# A Greasy Helical Face Ringed with Charge: Minibinder Design against a DUF3987 Domain

The target was a DUF3987 domain-containing protein from Rhodobacterales, and its binding site posed a mixed chemical problem. Aliphatic and aromatic side chains offered surface that a binder could bury, but lysines and arginines stood among them, and nearby loops added polar groups. A binder had to cover the greasy parts without stranding the charged and polar ones. The starting design was a 91-residue minibinder with one helix and several strands. Its structures and its successes and failures alike were computed: the verdicts below rest on predicted interfaces, and no binding was measured.

Target sequence: MNPTIVPMTEEARARFKLLSAELTGELRAASGTAFTAILARIGENALKLALIVAVGRDSTNPAIDLSAADWAIDFVRHYARQTMEAVERHVADTETEAHLKRLKEIIRAAGAKGIAKSEITRASQWLKSRDRDEILLTLIESGDVTTGMRGSSTKQAMVYRLAKWHSPWRDASGRKISQKEP

Starting design: MSLADLLDALDEVVRIEFEPIEPFDPNDPDSHALVNVTLIDADGDELPLFVEIANDDEDRFDPDPLPGYEQVGESLDTPNGRTLTIYAKED

The two are predicted to dock like this:
């Protein structure tokens, strides 16, 4: 059985080599902390994700080019950063962190369509209104949660969503940016 | 399954196999591509995925390619302005 070899361009190899060097320094700086395990898996996960993307883009002649490498590295670093920020908050008051985690899971369960404030309220009756508002603000300020509008032009509602990685090919409003040939 | 769950699954993967199901047709504005991608760990255990590429995220292909598959997180933008969606088999 002959596995298909997915080639990597020289530019992509250089980008992953740069990532490895960056991670070596970050691992040294994070030595003895809970972040070490998170940082240690960034490199392999970025490479594996870049492979999946390369195959998805062109399953006939897949190749990891610089754009796939950059995309995968940015994606994995985004989620690693979110995980490390969650760990930092876990060092805080465990009761507050438990409430924050439960509320975040309610928002995560709603997925991409998001969840309105009234729906959050109904799902989180174990929280006082003031505490709920403070946690929601904290999640927004930390970048874990974003807000947006959902509905038609005649009826719109503000919804909460887990923050997602923003593609370098879209602006902050979510509109596609014109592609340039590499 | 979340994208974080996918990243955790990737930690154990030693081999990735793929098989194109439907190639992309650049002349069809509604074209999509489907690829079987199988993640394989050191014990030979498999996690089958379907990967979909579509021209526009507002016209995202809504397949139910096999019972028991679930979308992994949200659809992802690619460098070509297309949208990539990953589906994984439920346990």
């Amino acid at each position: 059985m002959n596995p298909t070899i997915v080639p990597m361009t020289e530019e992509a190899r250089a980008r992953f080599k740069l990532l490895s060097a960056e991670l070596t320094g970050e691992l040294r700086a994070a030595s003895g902390t809970a972040f070490t395990a998170i940082l240690a898996r960034i490199g392999e996960n970025a490479l594996k994700l870049a492979l999946i993307v390369a195959v998805g883009r062109d399953s006939t002649n897949p190749a990891i080019d610089l754009s796939a490498a950059d995309w995968a590295i940015d994606f994995v670093r985004h989620y690693a950063r979110q995980t490390m920020e969650a760990v930092e908050r876990h060092v805080a008051d465990t009761e507050t962190e438990a409430h924050l985690k439960r509320l975040k899971e309610i928002i995560r369960a709603a997925g991409a369509k998001g969840i309105a404030k009234s729906e959050i309220t109904r799902a989180s009756q174990w929280l006082k209104s003031r505490d709920r508002d403070e946690i929601l603000l904290t999640l927004i300020e930390s970048g874990d949660v974003t807000t947006g509008m959902r509905g038609s032009s005649t009826k719109q509602a503000m919804v909460y969503r887990l923050a997602k990685w923003h593609s370098p090919w879209r602006d902050a409003s979510g509109r596609k940016i014109s592609q340039k040939e590499p | 399954m979340s994208l974080a769950d996918l990243l955790d699954a990737l930690d154990e993967v030693v081999r990735i196999e793929f098989e194109p199901i439907e190639p992309f047709d650049p002349n069809d504005p509604d074209s999509h591509a489907l690829v079987n991608v199988t993640l394989i760990d050191a014990d030979g255990d498999e996690l089958p995925l379907f990967v979909e590429i579509a021209n526009d995220d507002e016209d995202r292909f809504d397949p139910d390619p096999l019972p028991g598959y679930e979308q992994v997180g949200e659809s992802l933008d690619t460098p070509n302005g297309r949208t990539l969606t990953i589906y994984a088999k439920e346990d």

In the starting model, helix 1 of the binder lay along the target's helices. Binder L3 and L7 met the target's Y79, with L3 also touching F75, while binder L10 covered K48. Binder D8 and D11 both formed salt bridges with the target's R41. Strand 1 crossed the target's L51, V55 and S59 through binder I16, F18 and P20. Binder I53 lay against the target's G56 and R57, and binder L76 reached W71 and F75.

## Strands 1 and 2 across V55, G56 and S59

The first candidate carried a single replacement, A to N at position 33, in strand 2. It came out ahead of the starting design in the prediction and became the baseline. A33 had made no steady contact with the target. N33 placed its side chain in hydrogen bonds with the backbone of the target's G56 and R57, and in another with S59. The likely reason is polarity: an amide side chain can hydrogen-bond where alanine's methyl group cannot. The binder also settled differently on the target, so some of the effect may have come from elsewhere.

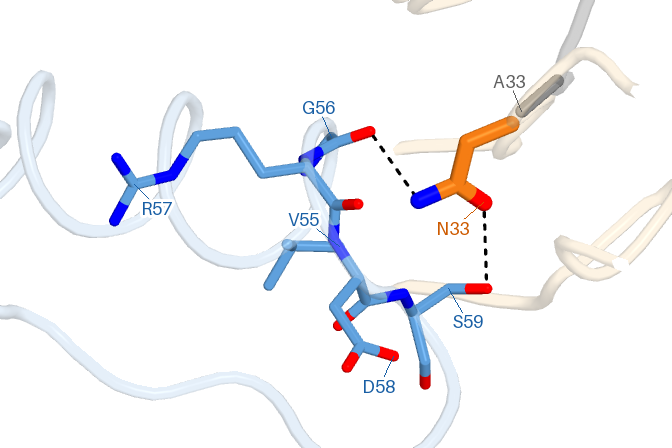
Binder position 33 with A (gray) replaced by N (orange), near the target's V55, G56, R57, D58 and S59 (blue). The close-ups each come from a single predicted structure, whose polar contacts are dashed; the discussion ignores those that don't recur across predictions.

The next candidate combined F to L at position 18, in strand 1, with I to L at position 53, in strand 3. It ranked worse than the baseline in silico, and neither replacement was kept. F18 had covered the target's T4 and V55; L18 kept only V55. I53 had touched G56 and R57, whereas L53 kept only R57. The N33 side chain also lost its hydrogen bond to the backbone of R57. Leucine's smaller, non-aromatic side chain may have covered less at position 18, but the pairing leaves the two effects unseparated.

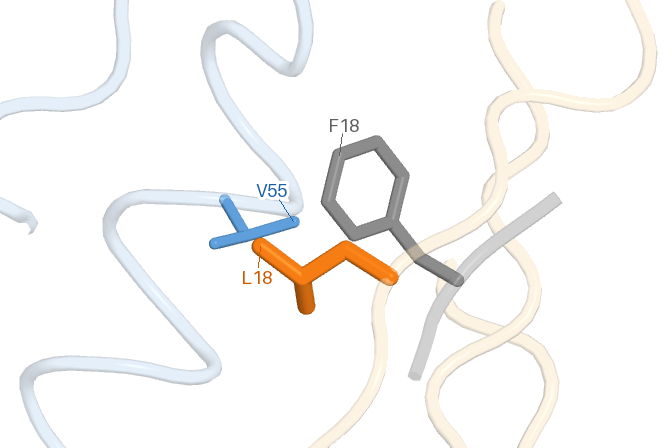
Binder position 18 with F replaced by L, the old binder laid onto the new pose, near the target's V55.

Position 18 was then changed alone, from F to S. This candidate underperformed the baseline in silico, so F18 stayed. The model gave no reliable placement for the altered binder, which rules out a contact-by-contact comparison. A plausible reading is that serine, small and polar, could not replace the hydrophobic surface that phenylalanine had laid over T4 and V55.

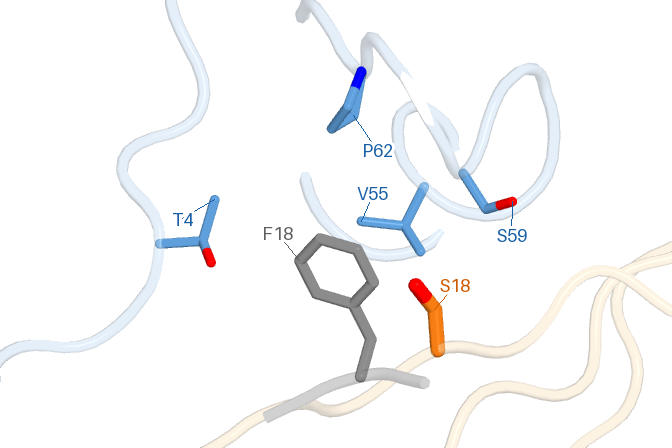
Binder position 18 with F replaced by S, near the target's T4, V55, S59 and P62.

## Helix 1 beside F75, Y79 and K48

At position 3, near the start of helix 1, L was replaced by W. Predicted affinity increased, and W3 joined N33 in the baseline. Both the old and the new side chain rested against the target's F75 and Y79, so the list of partners did not change there. What changed was the side chain itself: tryptophan is larger and aromatic, and probably offered these two aromatic residues more surface. N33 also gained a hydrogen bond to the backbone of V55.

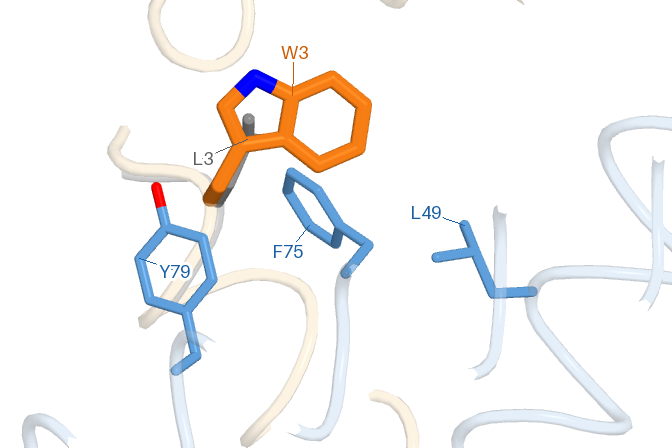
Binder position 3 with L replaced by W, near the target's L49, F75 and Y79.

Two replacements came together next: L to I at position 10, in helix 1, and V to A at position 37, in strand 2. The pair fell behind the baseline in the prediction and was not carried forward. I10 still covered K48, added contact with the target's N45, and kept its backbone hydrogen bond to K48. V37 had made only slight contact with V55, and A37 made none. Elsewhere, binder L7 lost its backbone hydrogen bond to N45, and I16 and F18 changed partners. Alanine's smaller side chain accounts for the lost touch at V55, but the contacts do not show which replacement did the harm.

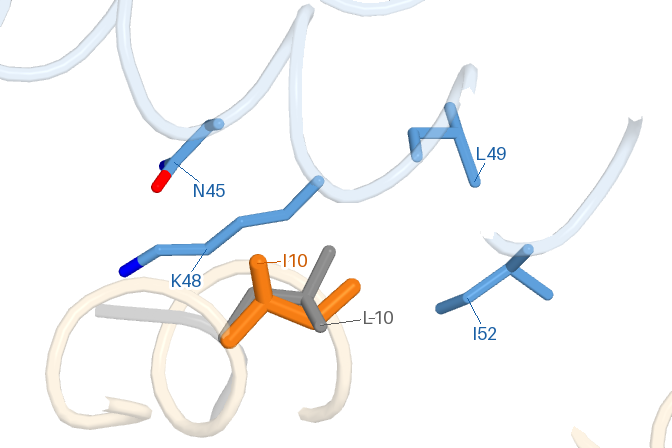
Binder position 10 with L replaced by I, near the target's N45, K48, L49 and I52.

In a binder loop, F was replaced by M at position 24. This candidate ranked level with the baseline in the prediction, and F24 was retained. F24 had only grazed the target's R57, and M24 had no steady contact at all. With so little interface at stake, the exchange of an aromatic side chain for a flexible aliphatic one probably had little to alter.

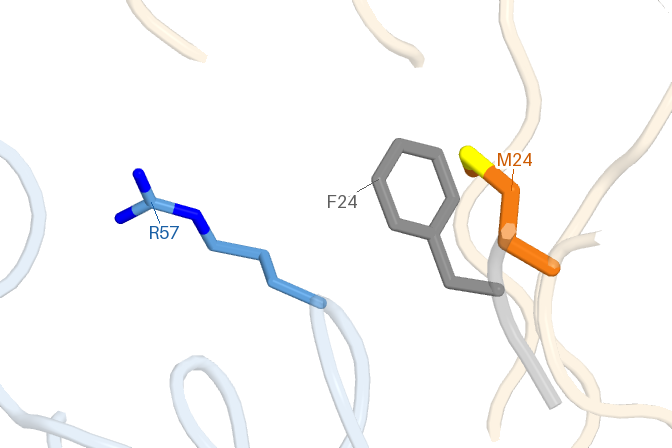
Binder position 24 with F replaced by M, near the target's R57.

The following candidate joined L to K at position 10 with N to H at position 33. It ranked far worse than the baseline in silico, and both replacements were dropped. K10 kept the backbone hydrogen bond to K48 but lost the side-chain contact with it. H33 still hydrogen-bonded to the backbone of G56 and to S59, but no longer to the backbone of V55. The binder moved as well, and its D11 lost part of its contact with R41. Setting a lysine beside the target's lysine brings like charges together, a probable cost, though the share owed to each replacement is unknown.

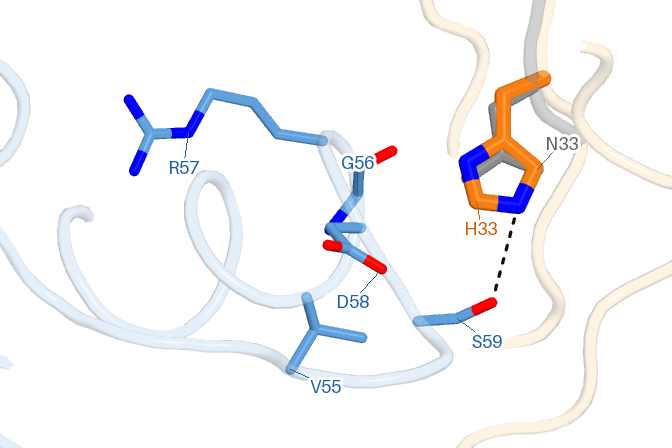
Binder position 33 with N replaced by H, the old binder laid onto the new pose, near the target's V55, G56, R57, D58 and S59.

Position 3 came up again, this time with W replaced by I. Predicted affinity decreased, and W3 remained. I3 still met both F75 and Y79, yet binder A4 lost its contact with Y79, and V35, in strand 2, lost V55. As isoleucine is smaller than tryptophan and not aromatic, it likely covered the two target aromatics less fully even though it touched both.

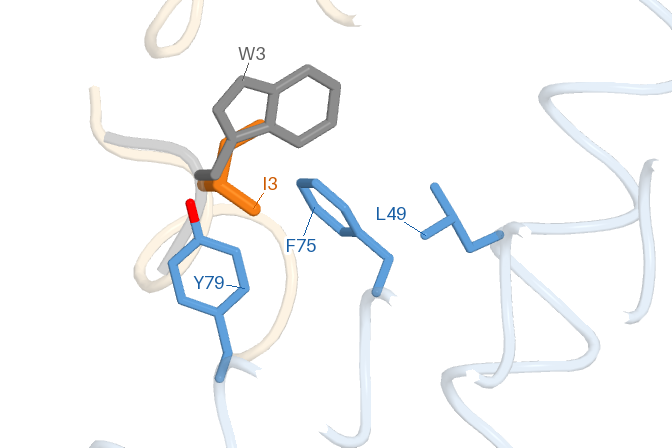
Binder position 3 with W replaced by I, near the target's L49, F75 and Y79.

## The V6–P62 loops and the W71 edge

Positions 18 and 53 were changed together once more, now as F to W and I to V. The pair outperformed the baseline in silico, and both replacements were carried forward. W18 gave up F18's contact with T4 but kept V55 and reached the target's V6 and P62. V53 held the same partners as I53, namely G56 and R57. Tryptophan's larger aromatic surface is a reasonable source of the wider hydrophobic contact, although the contribution of V53 was never isolated.

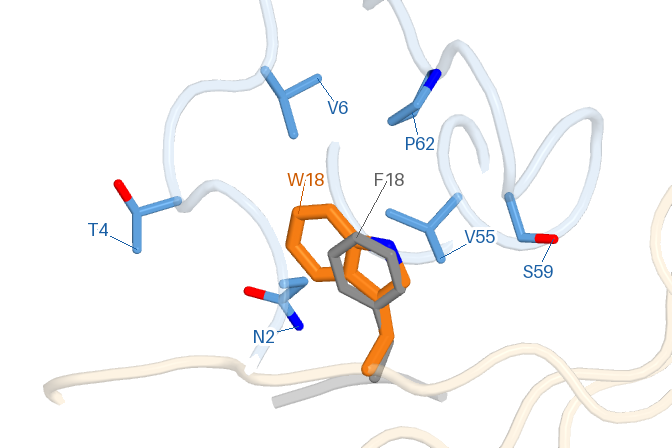
Binder position 18 with F replaced by W, near the target's N2, T4, V6, V55, S59 and P62.

Another pair replaced E with R at position 46, in strand 3, and T with I at position 78, in strand 5. It ranked better than the baseline in the prediction, and both replacements entered it. Position 46 had no steady target contact before or after. T78 had only brushed the target's W71, whereas I78 settled against it, plausibly because isoleucine is more hydrophobic. N33 meanwhile exchanged its hydrogen bonds with S59 and the backbone of V55 and G56 for one with the backbone of R57. The gain therefore came despite fewer hydrogen bonds there, and R46 may have played some part.

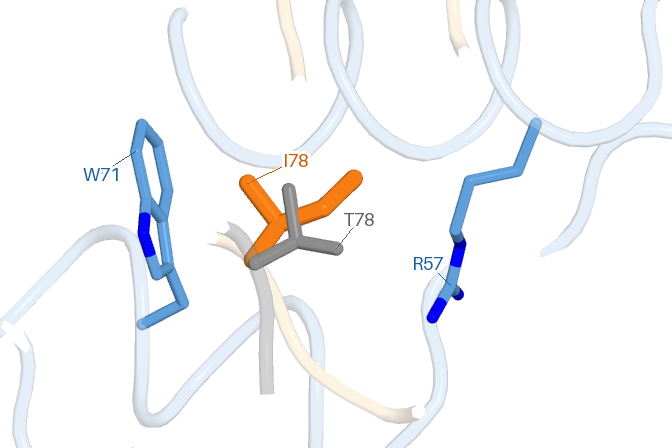
Binder position 78 with T replaced by I, the old binder laid onto the new pose, near the target's R57 and W71.

D to N at position 45, in strand 3, was then combined with D to P at position 77, in strand 5. Predicted affinity was essentially unchanged, and the baseline stood. Neither residue at position 45 had steady target contact. D77 had formed a salt bridge with the target's R170 and touched S167; P77, which carries no charge, lost both interactions but kept the backbone hydrogen bond to W71. N33 regained its hydrogen bonds to S59 and to the backbone of V55 and G56, which may have offset the loss.

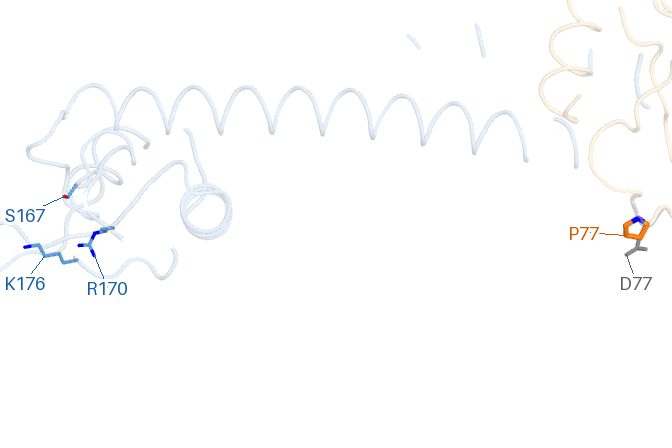
Binder position 77 with D replaced by P, near the target's S167, R170 and K176.

## Strand 2 and the R41–N45–K48 face

At position 36, in strand 2, N was replaced by R. The candidate came out behind the baseline in the prediction, and N36 stayed. Neither side chain had steady contact with the target. The binder's placement changed, however: A4 lost Y79, L7 lost F75 and I16 lost K48, while I16, W18 and V35 gained contacts around V55, S59 and G56. These contacts do not explain why arginine was unfavorable.

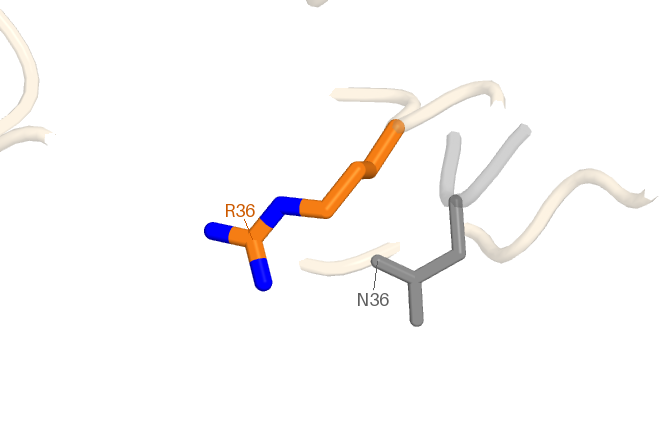
Binder position 36 with N replaced by R, where no target residue is close enough to be drawn.

Two helix 1 replacements followed as a pair, A to Q at position 4 and D to N at position 11. This candidate matched the baseline in silico, which was left as it was. Q4 met Y79 just as A4 had. N11 retained contact with R41 and its hydrogen bond to N45, but without aspartate's negative charge the salt bridge to R41 was gone. N33 gained hydrogen bonds to S59 and the backbone of G56, a possible compensation.

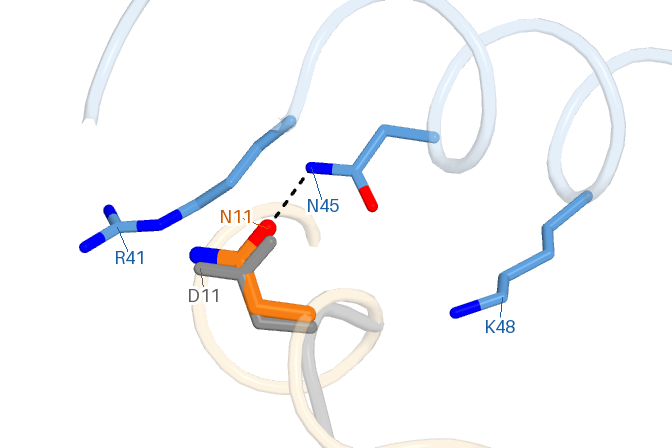
Binder position 11 with D replaced by N, near the target's R41, N45 and K48.

D to N at position 11 appeared again, now with A to V at position 9. There was again no real difference from the baseline in the prediction, and neither replacement was adopted. Position 9 had no steady target contact with either side chain. N11 behaved as before, losing only the salt bridge to R41, and N33 gained a hydrogen bond to S59. The uncharged N11 apparently kept enough of the local contact to hold the ranking level.

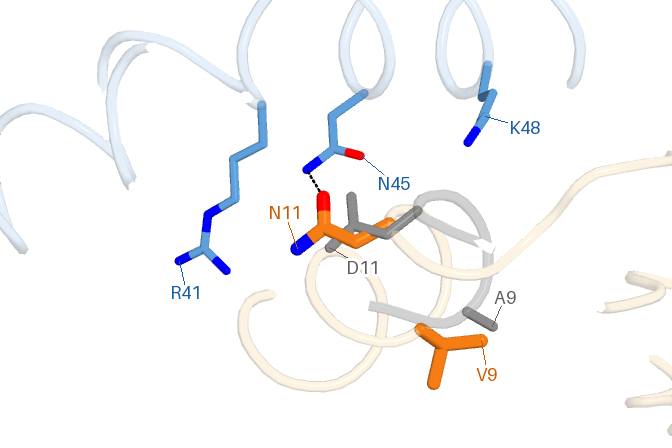
Binder positions 11 and 9 with D replaced by N and A by V, near the target's R41, N45 and K48.

A further pair replaced L with A at position 10 and V with I at position 13, in the loop after helix 1. It underperformed the baseline in silico, so L10 and V13 remained. Both positions kept their backbone hydrogen bonds to K48, but both lost side-chain contact with it. Alanine's small size probably explains the loss at position 10; the loss at position 13 has no such simple explanation. N33 gained hydrogen bonds to S59 and the backbone of G56, yet the ranking still fell.

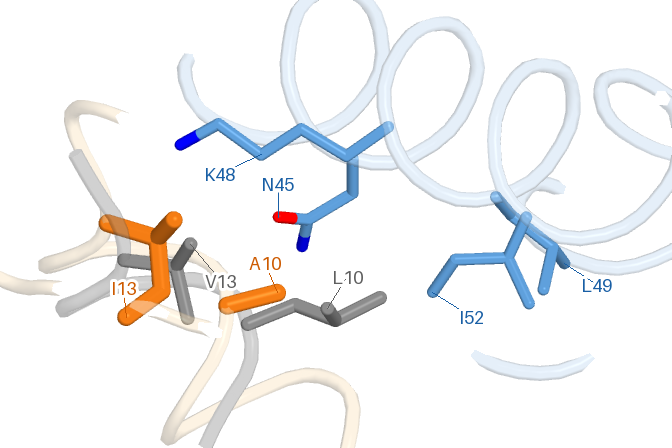
Binder positions 10 and 13 with L replaced by A and V by I, near the target's N45, K48, L49 and I52.

The overall best was therefore the baseline set by the E46R and T78I pair. It carried W3, W18, N33, R46, V53 and I78, and ranked far better than the starting design in the prediction.

Final design: MSWADLLDALDEVVRIEWEPIEPFDPNDPDSHNLVNVTLIDADGDRLPLFVEVANDDEDRFDPDPLPGYEQVGESLDIPNGRTLTIYAKED

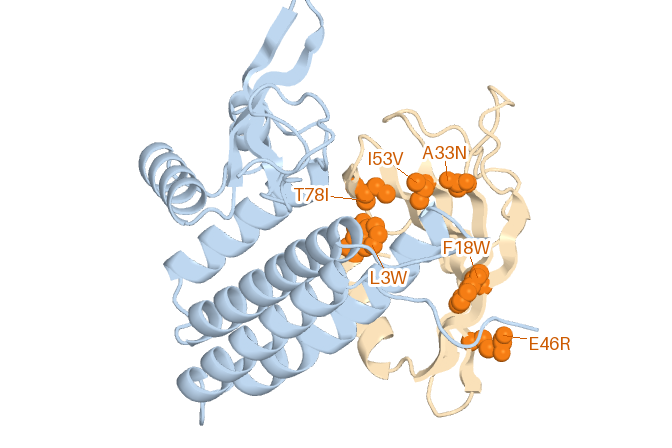
The whole final complex, with the target in pale blue, the binder in pale orange, and the side chains that differ from the start as orange spheres.

## What this target wants from a binder

The clearest preference in the predictions was for a large aromatic side chain at binder position 3, against the target's F75 and Y79: tryptophan ranked above both leucine and isoleucine in single replacements. Position 18 also appeared to favor aromatic bulk over V55 and the V6–P62 loops. Serine alone ranked worse there, while the evidence for tryptophan and against leucine came from pairs that also changed position 53. At position 53, valine was the residue carried forward, but its own effect is unknown.

Position 33 favored a polar side chain able to hydrogen-bond near G56, R57 and S59. Asparagine beat alanine on its own; histidine was tried only beside a lysine at position 10. More hydrogen bonds from N33 did not reliably bring a better ranking. Position 10, over K48, seemed best served by leucine, since isoleucine, lysine and alanine all appeared in pairs that ranked worse. A hydrophobic side chain at position 78, against W71, was also favored, with the same caution about pairing.

The salt bridges from D11 to R41 and from D77 to R170 looked dispensable in the pairs tested, and position 24 tolerated methionine. The predictions advised against shrinking the aromatic contacts, against adding positive charge beside K48, and against arginine at position 36, even though that residue touched nothing on the target.